Target, a cyclic-phosphate processing Receiver domain-containing protein from the Parcubacteria group: MKIFLDDQAWGDVREARVPRGWRVAVNFAEFKALIEESYETGDKVEAISFDNDLGEGSGELIEGVEIMKWLSERYPEIFRPEVEITVHSENVEAKRNMLGKIKFWQERVDELIAAKDRPDPWNELKVK

Starting design, a 64-residue minibinder: SEEENLAILLRLKELANMSDERDRETGDNRWFEAHFKLRIAARFFYAGEITQEEALALIREVEQ

Predicted starting complex, target first:
């Protein structure tokens, strides 16, 4: 499965923006559903291309970096080197920032996988 | 003690939240990296897999 995450890749413009053979997610909910479909069906994620400017078209603002953070916490194995993770943002500084985060997670993928198997203490701590 | 462990977990949470905020404000990936190191350490510390001394050492490193 190859996933193209872009809030402008819908309707008549989808074919012009999205590479052939890629699945499209226009928001976080669709991205999550594709990831879950991948695990349910065994169609493993081979590539993801992120956009930074997500959510503006949906009326719910979420940056692509927040989706990447969710992915790193829930499915850290996707940051293994066999998965091609790229950024197609027109904003050079945002693209550089996101690529730096991707590199950090890829360099520590085994540690992230090990940490996921431990309870999150902050979900188990009550705020006083 | 159990009280000392809770204090350390709350401090790790405070610093992780502060680091996330500074990452958003500055875009300096050193804050992003601190945030994730602190989250990982909190999980291993809570599981009993790193010591109080190791957790406190990370706290001191981030506070510099």
């Amino acid at each position: 499965m190859k996933i193209f995450l872009d809030d402008q890749a819908w309707g008549d413009v989808r074919e012009a923006r999205v590479p052939r053979g890629w699945r499209v997610a226009v928001n976080f909910a669709e991205f999550k559903a594709l990831i879950e479909e991948s695990y349910e069906t065994g169609d493993k994620v081979e590539a993801i291309s992120f956009d930074n400017d997500l959510g503006e078209g949906s009326g719910e603002l979420i940056e692509g970096v927040e989706i990447m953070k969710w992915l790193s916490e829930r499915y850290p194995e996707i940051f293994r080197p066999e998965v091609e993770i790229t950024v197609h943002s027109e904003n050079v500084e945002a693209k550089r920032n996101m690529l730096g985060k991707i590199k950090f997670w890829q360099e520590r993928v085994d540690e992230l996988i090990a940490a996921k198997d431990r309870p999150d203490p902050w979900n188990e701590l009550k705020v006083k | 003690s159990e009280e000392e462990n809770l204090a350390i977990l709350l401090r790790l949470k405070e610093l992780a939240n502060m680091s996330d905020e500074r990452d958003r404000e500055t875009g300096d990936n050193r804050w992003f990296e601190a945030h994730f190191k602190l989250r990982i350490a909190a999980r291993f510390f809570y599981a009993g897999e790193i010591t109080q001394e190791e957790a406190l050492a990370l706290i001191r490193e981030v506070e510099q």

The target site ran from the charged Glu66, Lys69 and Glu73, across a helical surface bearing Lys101, Phe104, Trp105, Leu112 and Ala115, to a C-terminal stretch containing Arg118, Pro121 and Trp122. The binder met it mainly with its first and second helices. All structures here, and every gain, loss or unchanged outcome, were computed rather than measured.

## Trial 1: position 24

The mutation p.Arg24Gln replaced a first-helix arginine that formed a salt bridge with target Glu66 but lay near the like-charged target Lys69. It seemed inconsequential for predicted binding. Glutamine made no steady target contact, so the lost attraction and lost repulsion may have cancelled.

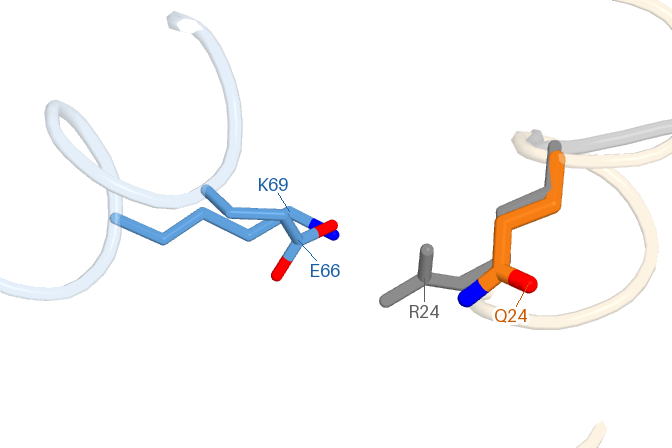
The p.Arg24Gln site near Glu66 and Lys69, with the old side chain gray, the new one orange and target residues blue. Throughout, dashed lines are the polar contacts of just the one model drawn; a bond that most other predictions lack is treated as absent in the text.

## Trial 2: position 13

In the first helix, p.Lys13Ile replaced a lysine resting against target Trp122. Under this variant, interaction was predicted to be favoured, and it became the best design so far. Isoleucine touched target Pro121, Trp122 and Val127, and binder Asn17 gained a hydrogen bond to Trp122, although binder Leu9 lost one. A branched hydrocarbon probably suited this nonpolar patch better than a charged chain.

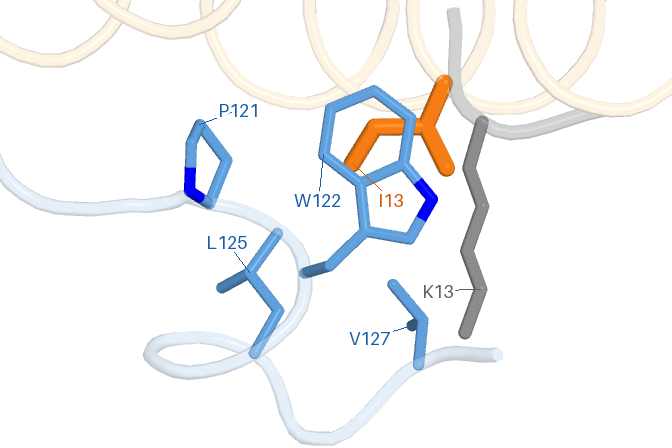
Binder p.Lys13Ile with target Pro121, Trp122 and Val127.

## Trial 3: position 23

The mutation p.Asp23Tyr removed a first-helix aspartate paired with target Lys69 and Lys101. When it was modeled, the complex was about as stable as the best design so far, which stood. Tyrosine lay against target Val65 and Lys101 and hydrogen-bonded to the latter. This may have offset the lost salt bridges and lost hydrogen bonds to target Asn97.

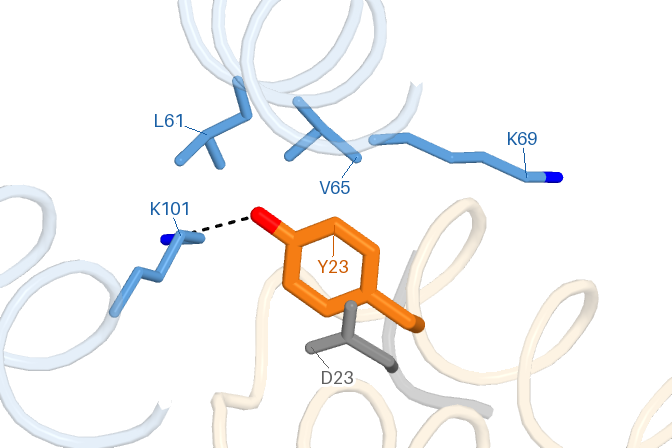
Binder p.Asp23Tyr with target Val65, Lys69 and Lys101.

## Trial 4: position 9

With p.Leu9Trp, a large ring replaced a first-helix leucine touching target Pro121 and Leu125. Once it was introduced, predicted binding became weaker, and it was dropped. Tryptophan reached the same partners, but binder Ala42 lost target Trp122 and binder Tyr46 lost target Glu124, suggesting that the bulk disturbed neighbouring packing.

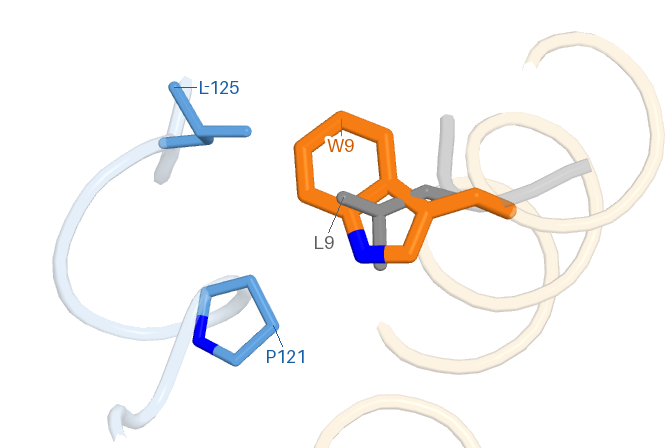
Binder p.Leu9Trp with target Pro121 and Leu125.

## Trial 5: position 32

The second-helix mutation p.Phe32Ile removed a ring lying against target Lys101, Phe104 and Trp105. The variant's predicted binding paralleled the best design so far, so phenylalanine stayed. Isoleucine touched target Lys69 and Lys101 but neither aromatic residue, suggesting that those ring contacts were replaceable.

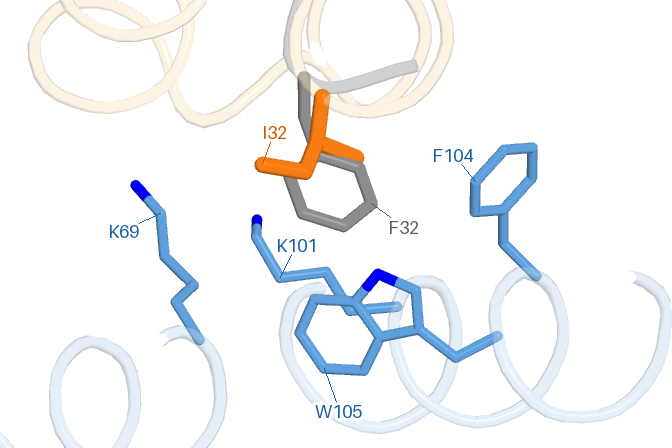
Binder p.Phe32Ile with target Lys69, Lys101, Phe104 and Trp105.

## Trial 6: position 35

Next, p.His35Tyr changed a second-helix histidine with no steady target contact. The binder's predicted hold was tighter, and tyrosine was carried forward. It hydrogen-bonded to target Glu73, and binder Arg39 also settled against that glutamate. The longer side chain apparently brought a donor within reach of the carboxylate.

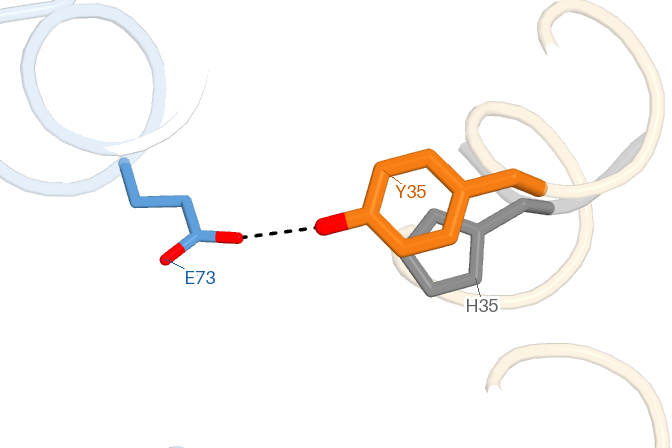
Binder p.His35Tyr with target Glu73.

## Trial 7: position 33

The mutation p.Glu33Ile replaced a second-helix glutamate beside target Phe104. It appeared to make little difference to predicted binding and was not kept. Isoleucine met the same ring and nothing new, so glutamate's hydrocarbon portion may already have supplied enough contact.

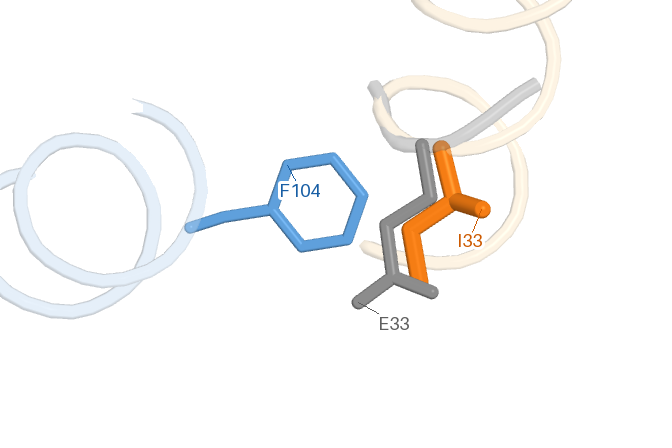
Binder p.Glu33Ile with target Phe104.

## Trial 8: position 44

Further along that helix, p.Phe44Ile removed a ring covering target Ala114, Ala115 and Arg118. Under this variant, interaction was predicted to be disfavoured, and phenylalanine was retained. Isoleucine reached only Arg118, probably being too short to cover the surface formed by the small alanines.

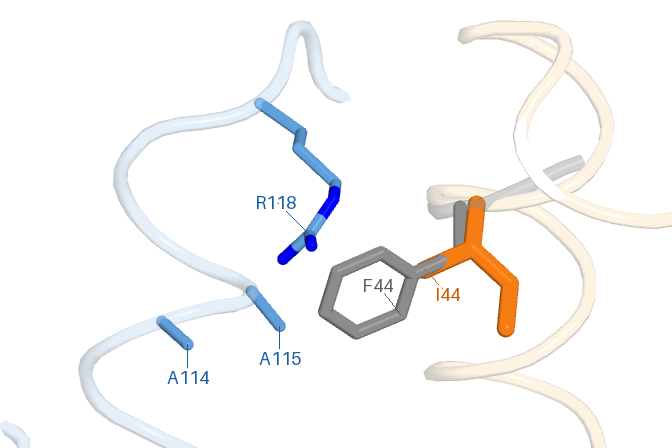
Binder p.Phe44Ile with target Ala114, Ala115 and Arg118.

## Trial 9: position 32

The mutation p.Phe32Tyr added a hydroxyl to the ring touching target Lys101, Phe104 and Trp105. When it was modeled, the complex was destabilized, and the mutation was discarded. Tyrosine kept those partners, added target Lys69 and hydrogen-bonded to Trp105, while binder Ala47 lost target Arg118. The contacts did not clearly explain the result. Since isoleucine was tolerated, burying a polar group may have been the cost.

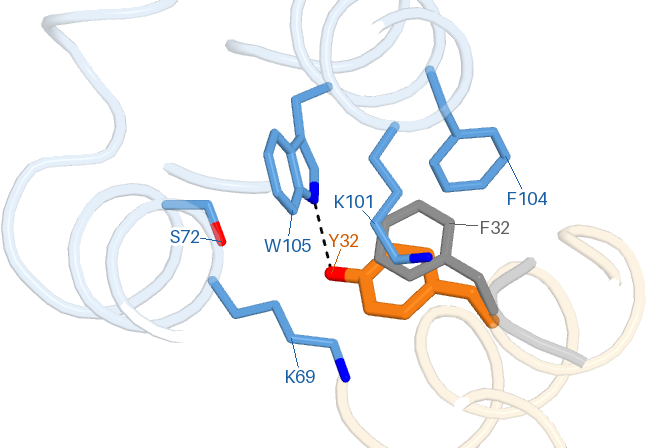
Binder p.Phe32Tyr with target Lys69, Lys101, Phe104 and Trp105.

## Trial 10: position 20

In the first helix, p.Asp20Glu lengthened an acid that paired with target Lys69 and sat near target Glu66. With it introduced, predicted binding was neither tighter nor weaker, so aspartate stayed. Glutamate kept both the salt bridge and the like-charged neighbour, presumably preserving their balance.

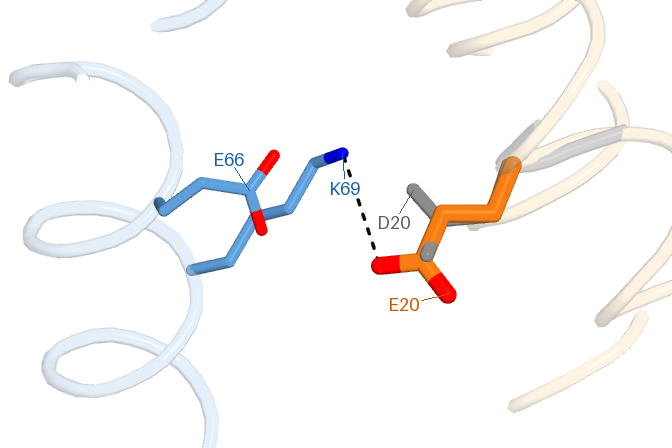
Binder p.Asp20Glu with target Glu66 and Lys69.

## Trial 11: position 39

The mutation p.Arg39Trp replaced a second-helix arginine that touched target Trp122 and formed salt bridges with target Glu73 and Asp120. The variant's predicted binding outperformed the best design so far, and it took over. Tryptophan still touched Glu73 and Trp122 and added target Leu112, Ala115 and Lys116. Burying this partly nonpolar surface probably outweighed the lost charge pairs.

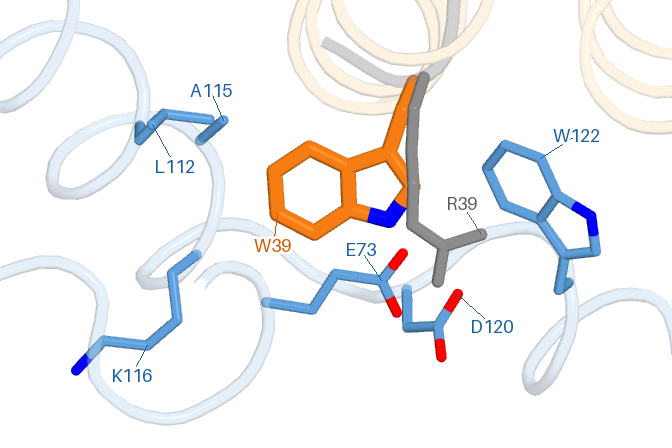
Binder p.Arg39Trp with target Glu73, Leu112, Ala115, Lys116, Asp120 and Trp122.

## Trial 12: position 24

With p.Arg24Lys, another base replaced the arginine between target Glu66 and Lys69. The predicted hold was neither tighter nor looser, and arginine remained. Lysine reproduced both the attraction and the repulsion, consistent with this position contributing little overall.

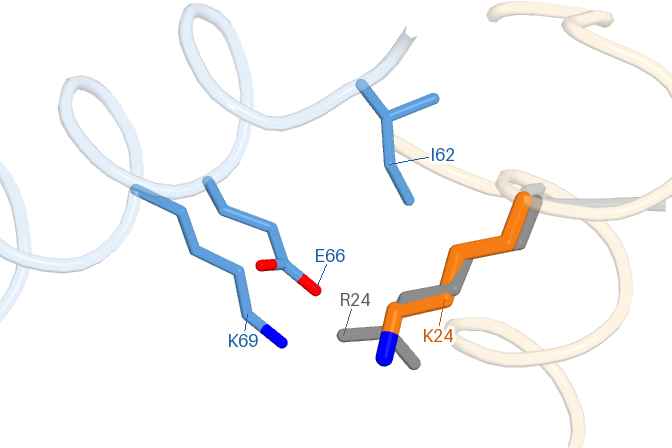
Binder p.Arg24Lys with target Glu66 and Lys69.

## Trial 13: position 16

The mutation p.Ala16Leu enlarged a first-helix alanine lying against target Trp122. It seemed strongly unfavourable to predicted binding and was rejected. Leucine made no steady target contact, and binder Asn17 and Ala42 also lost Trp122. The alanine had probably left room for the target's ring that leucine took away.

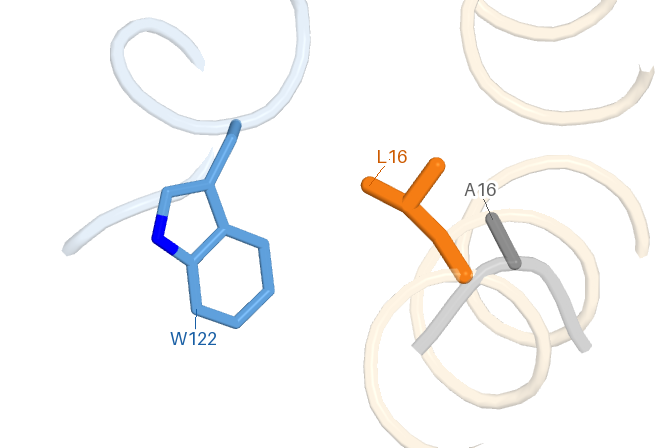
Binder p.Ala16Leu with target Trp122.

## Trial 14: position 42

In the second helix, p.Ala42Asn changed another alanine touching target Trp122. Under this variant, interaction was predicted to be heavily disfavoured, so alanine stayed. Asparagine touched target Pro121 instead, and binder Asn17 and Trp39 lost Trp122. A larger, polar side chain likely disrupted the ring's snug seat.

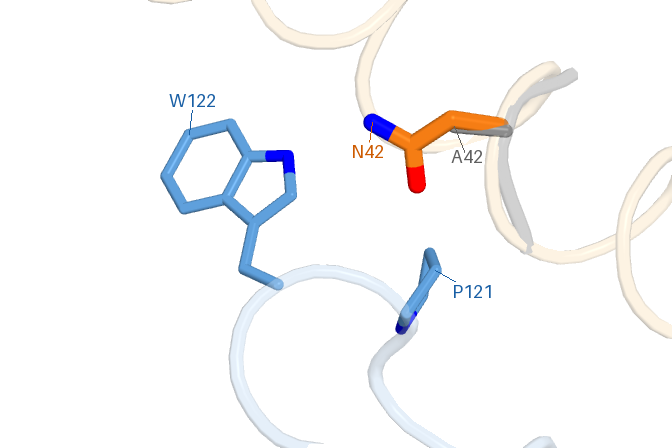
Binder p.Ala42Asn with target Pro121 and Trp122.

## Trial 15: position 36

The mutation p.Phe36Leu removed a second-helix ring contacting target Lys69, Ser72, Glu73, Phe104, Trp105 and Leu112. When it was modeled, the complex was essentially unaffected, and leucine was not adopted. It kept Phe104 and Trp105 and added target Arg108, suggesting that the ring's wider reach was dispensable.

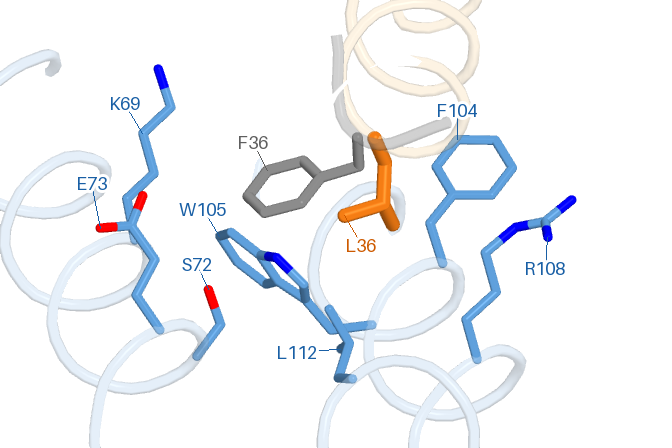
Binder p.Phe36Leu with target Glu73, Phe104, Trp105, Arg108 and Leu112.

## Trial 16: position 24

Next, p.Arg24Ala cut the arginine near target Glu66 and Lys69 down to a methyl group. Once it was introduced, predicted binding was about the same, and arginine was kept. Alanine had no steady target contact. Together with glutamine and lysine, it suggested that this salt bridge offered little net benefit.

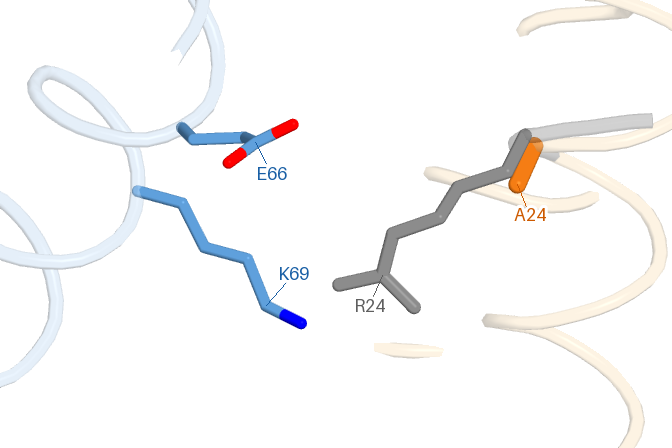
Binder p.Arg24Ala with target Glu66 and Lys69.

## Trial 17: position 36

The mutation p.Phe36Ile replaced the ring that reached from target Lys69 and Glu73 to Phe104, Trp105 and Leu112. In predicted binding, the variant surpassed the best design so far and replaced it. Isoleucine touched only Phe104 and Trp105, while binder Phe32 gained target Lys69. The contacts alone did not explain the gain. Because leucine had not helped, branching close to the backbone may have fitted better.

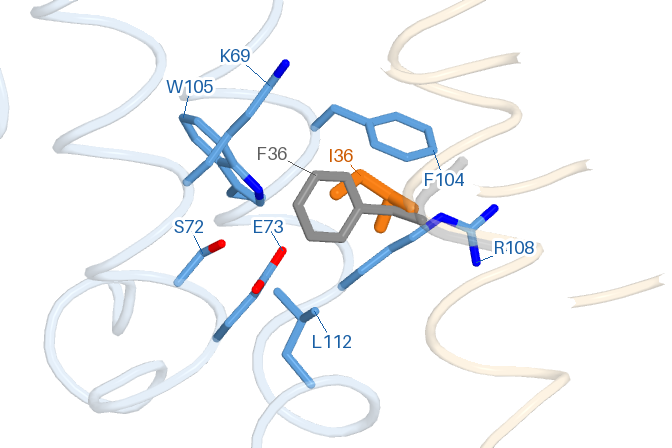
Binder p.Phe36Ile with target Lys69, Glu73, Phe104, Trp105 and Leu112.

## Trial 18: position 36

With p.Ile36Val, the isoleucine against target Phe104 and Trp105 was shortened by a carbon. The predicted hold was much the same, so isoleucine stayed. Valine kept both partners and also branches next to the backbone, supporting the inference that this shape mattered more than length.

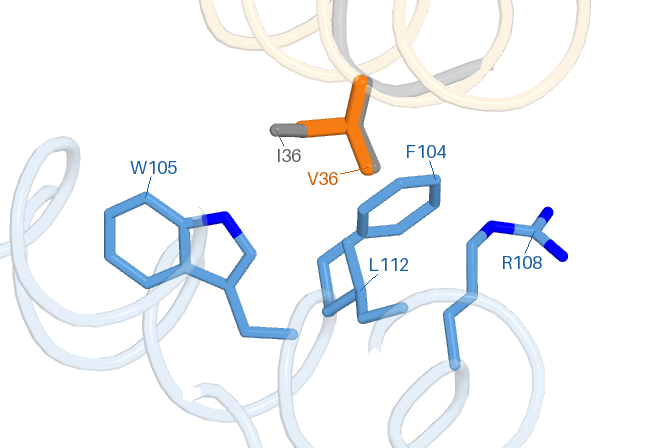
Binder p.Ile36Val with target Phe104 and Trp105.

## The resulting design

The best design overall carried p.Lys13Ile, p.His35Tyr, p.Phe36Ile and p.Arg39Trp. Its predicted binding was far better than that of the start, and its interface was modeled with confidence.

Final sequence: SEEENLAILLRLIELANMSDERDRETGDNRWFEAYIKLWIAARFFYAGEITQEEALALIREVEQ

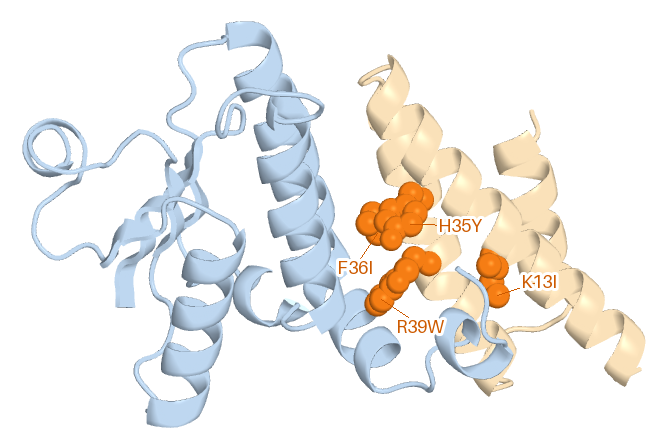
The whole final complex, with the target pale blue, the binder pale orange and side chains differing from the start as orange spheres.

## What the target wants

The predictions favoured a close, largely nonpolar seat for target Trp122. That meant alanine at binder positions 16 and 42, isoleucine at 13 and tryptophan at 39, whose ring also covered target Leu112 and Ala115. Leucine at 16 and asparagine at 42 caused the largest predicted losses, and leucine at 9 was preferred to the bulkier tryptophan.

Against target Phe104 and Trp105, the predictions favoured isoleucine or valine at binder position 36, and phenylalanine or isoleucine at 32 rather than tyrosine. They also preferred tyrosine at 35, donating a hydrogen bond to target Glu73, and phenylalanine over the shorter isoleucine at 44, covering target Ala114, Ala115 and Arg118.

Binder positions 20, 23, 24 and 33 tolerated the substitutions tried without a predicted gain. Binder Asn29, Ile40, Arg43 and Tyr46 also contacted the target but went untested. Overall, the predictions favoured well-fitted packing over preserving every salt bridge, and disfavoured crowding target Trp122.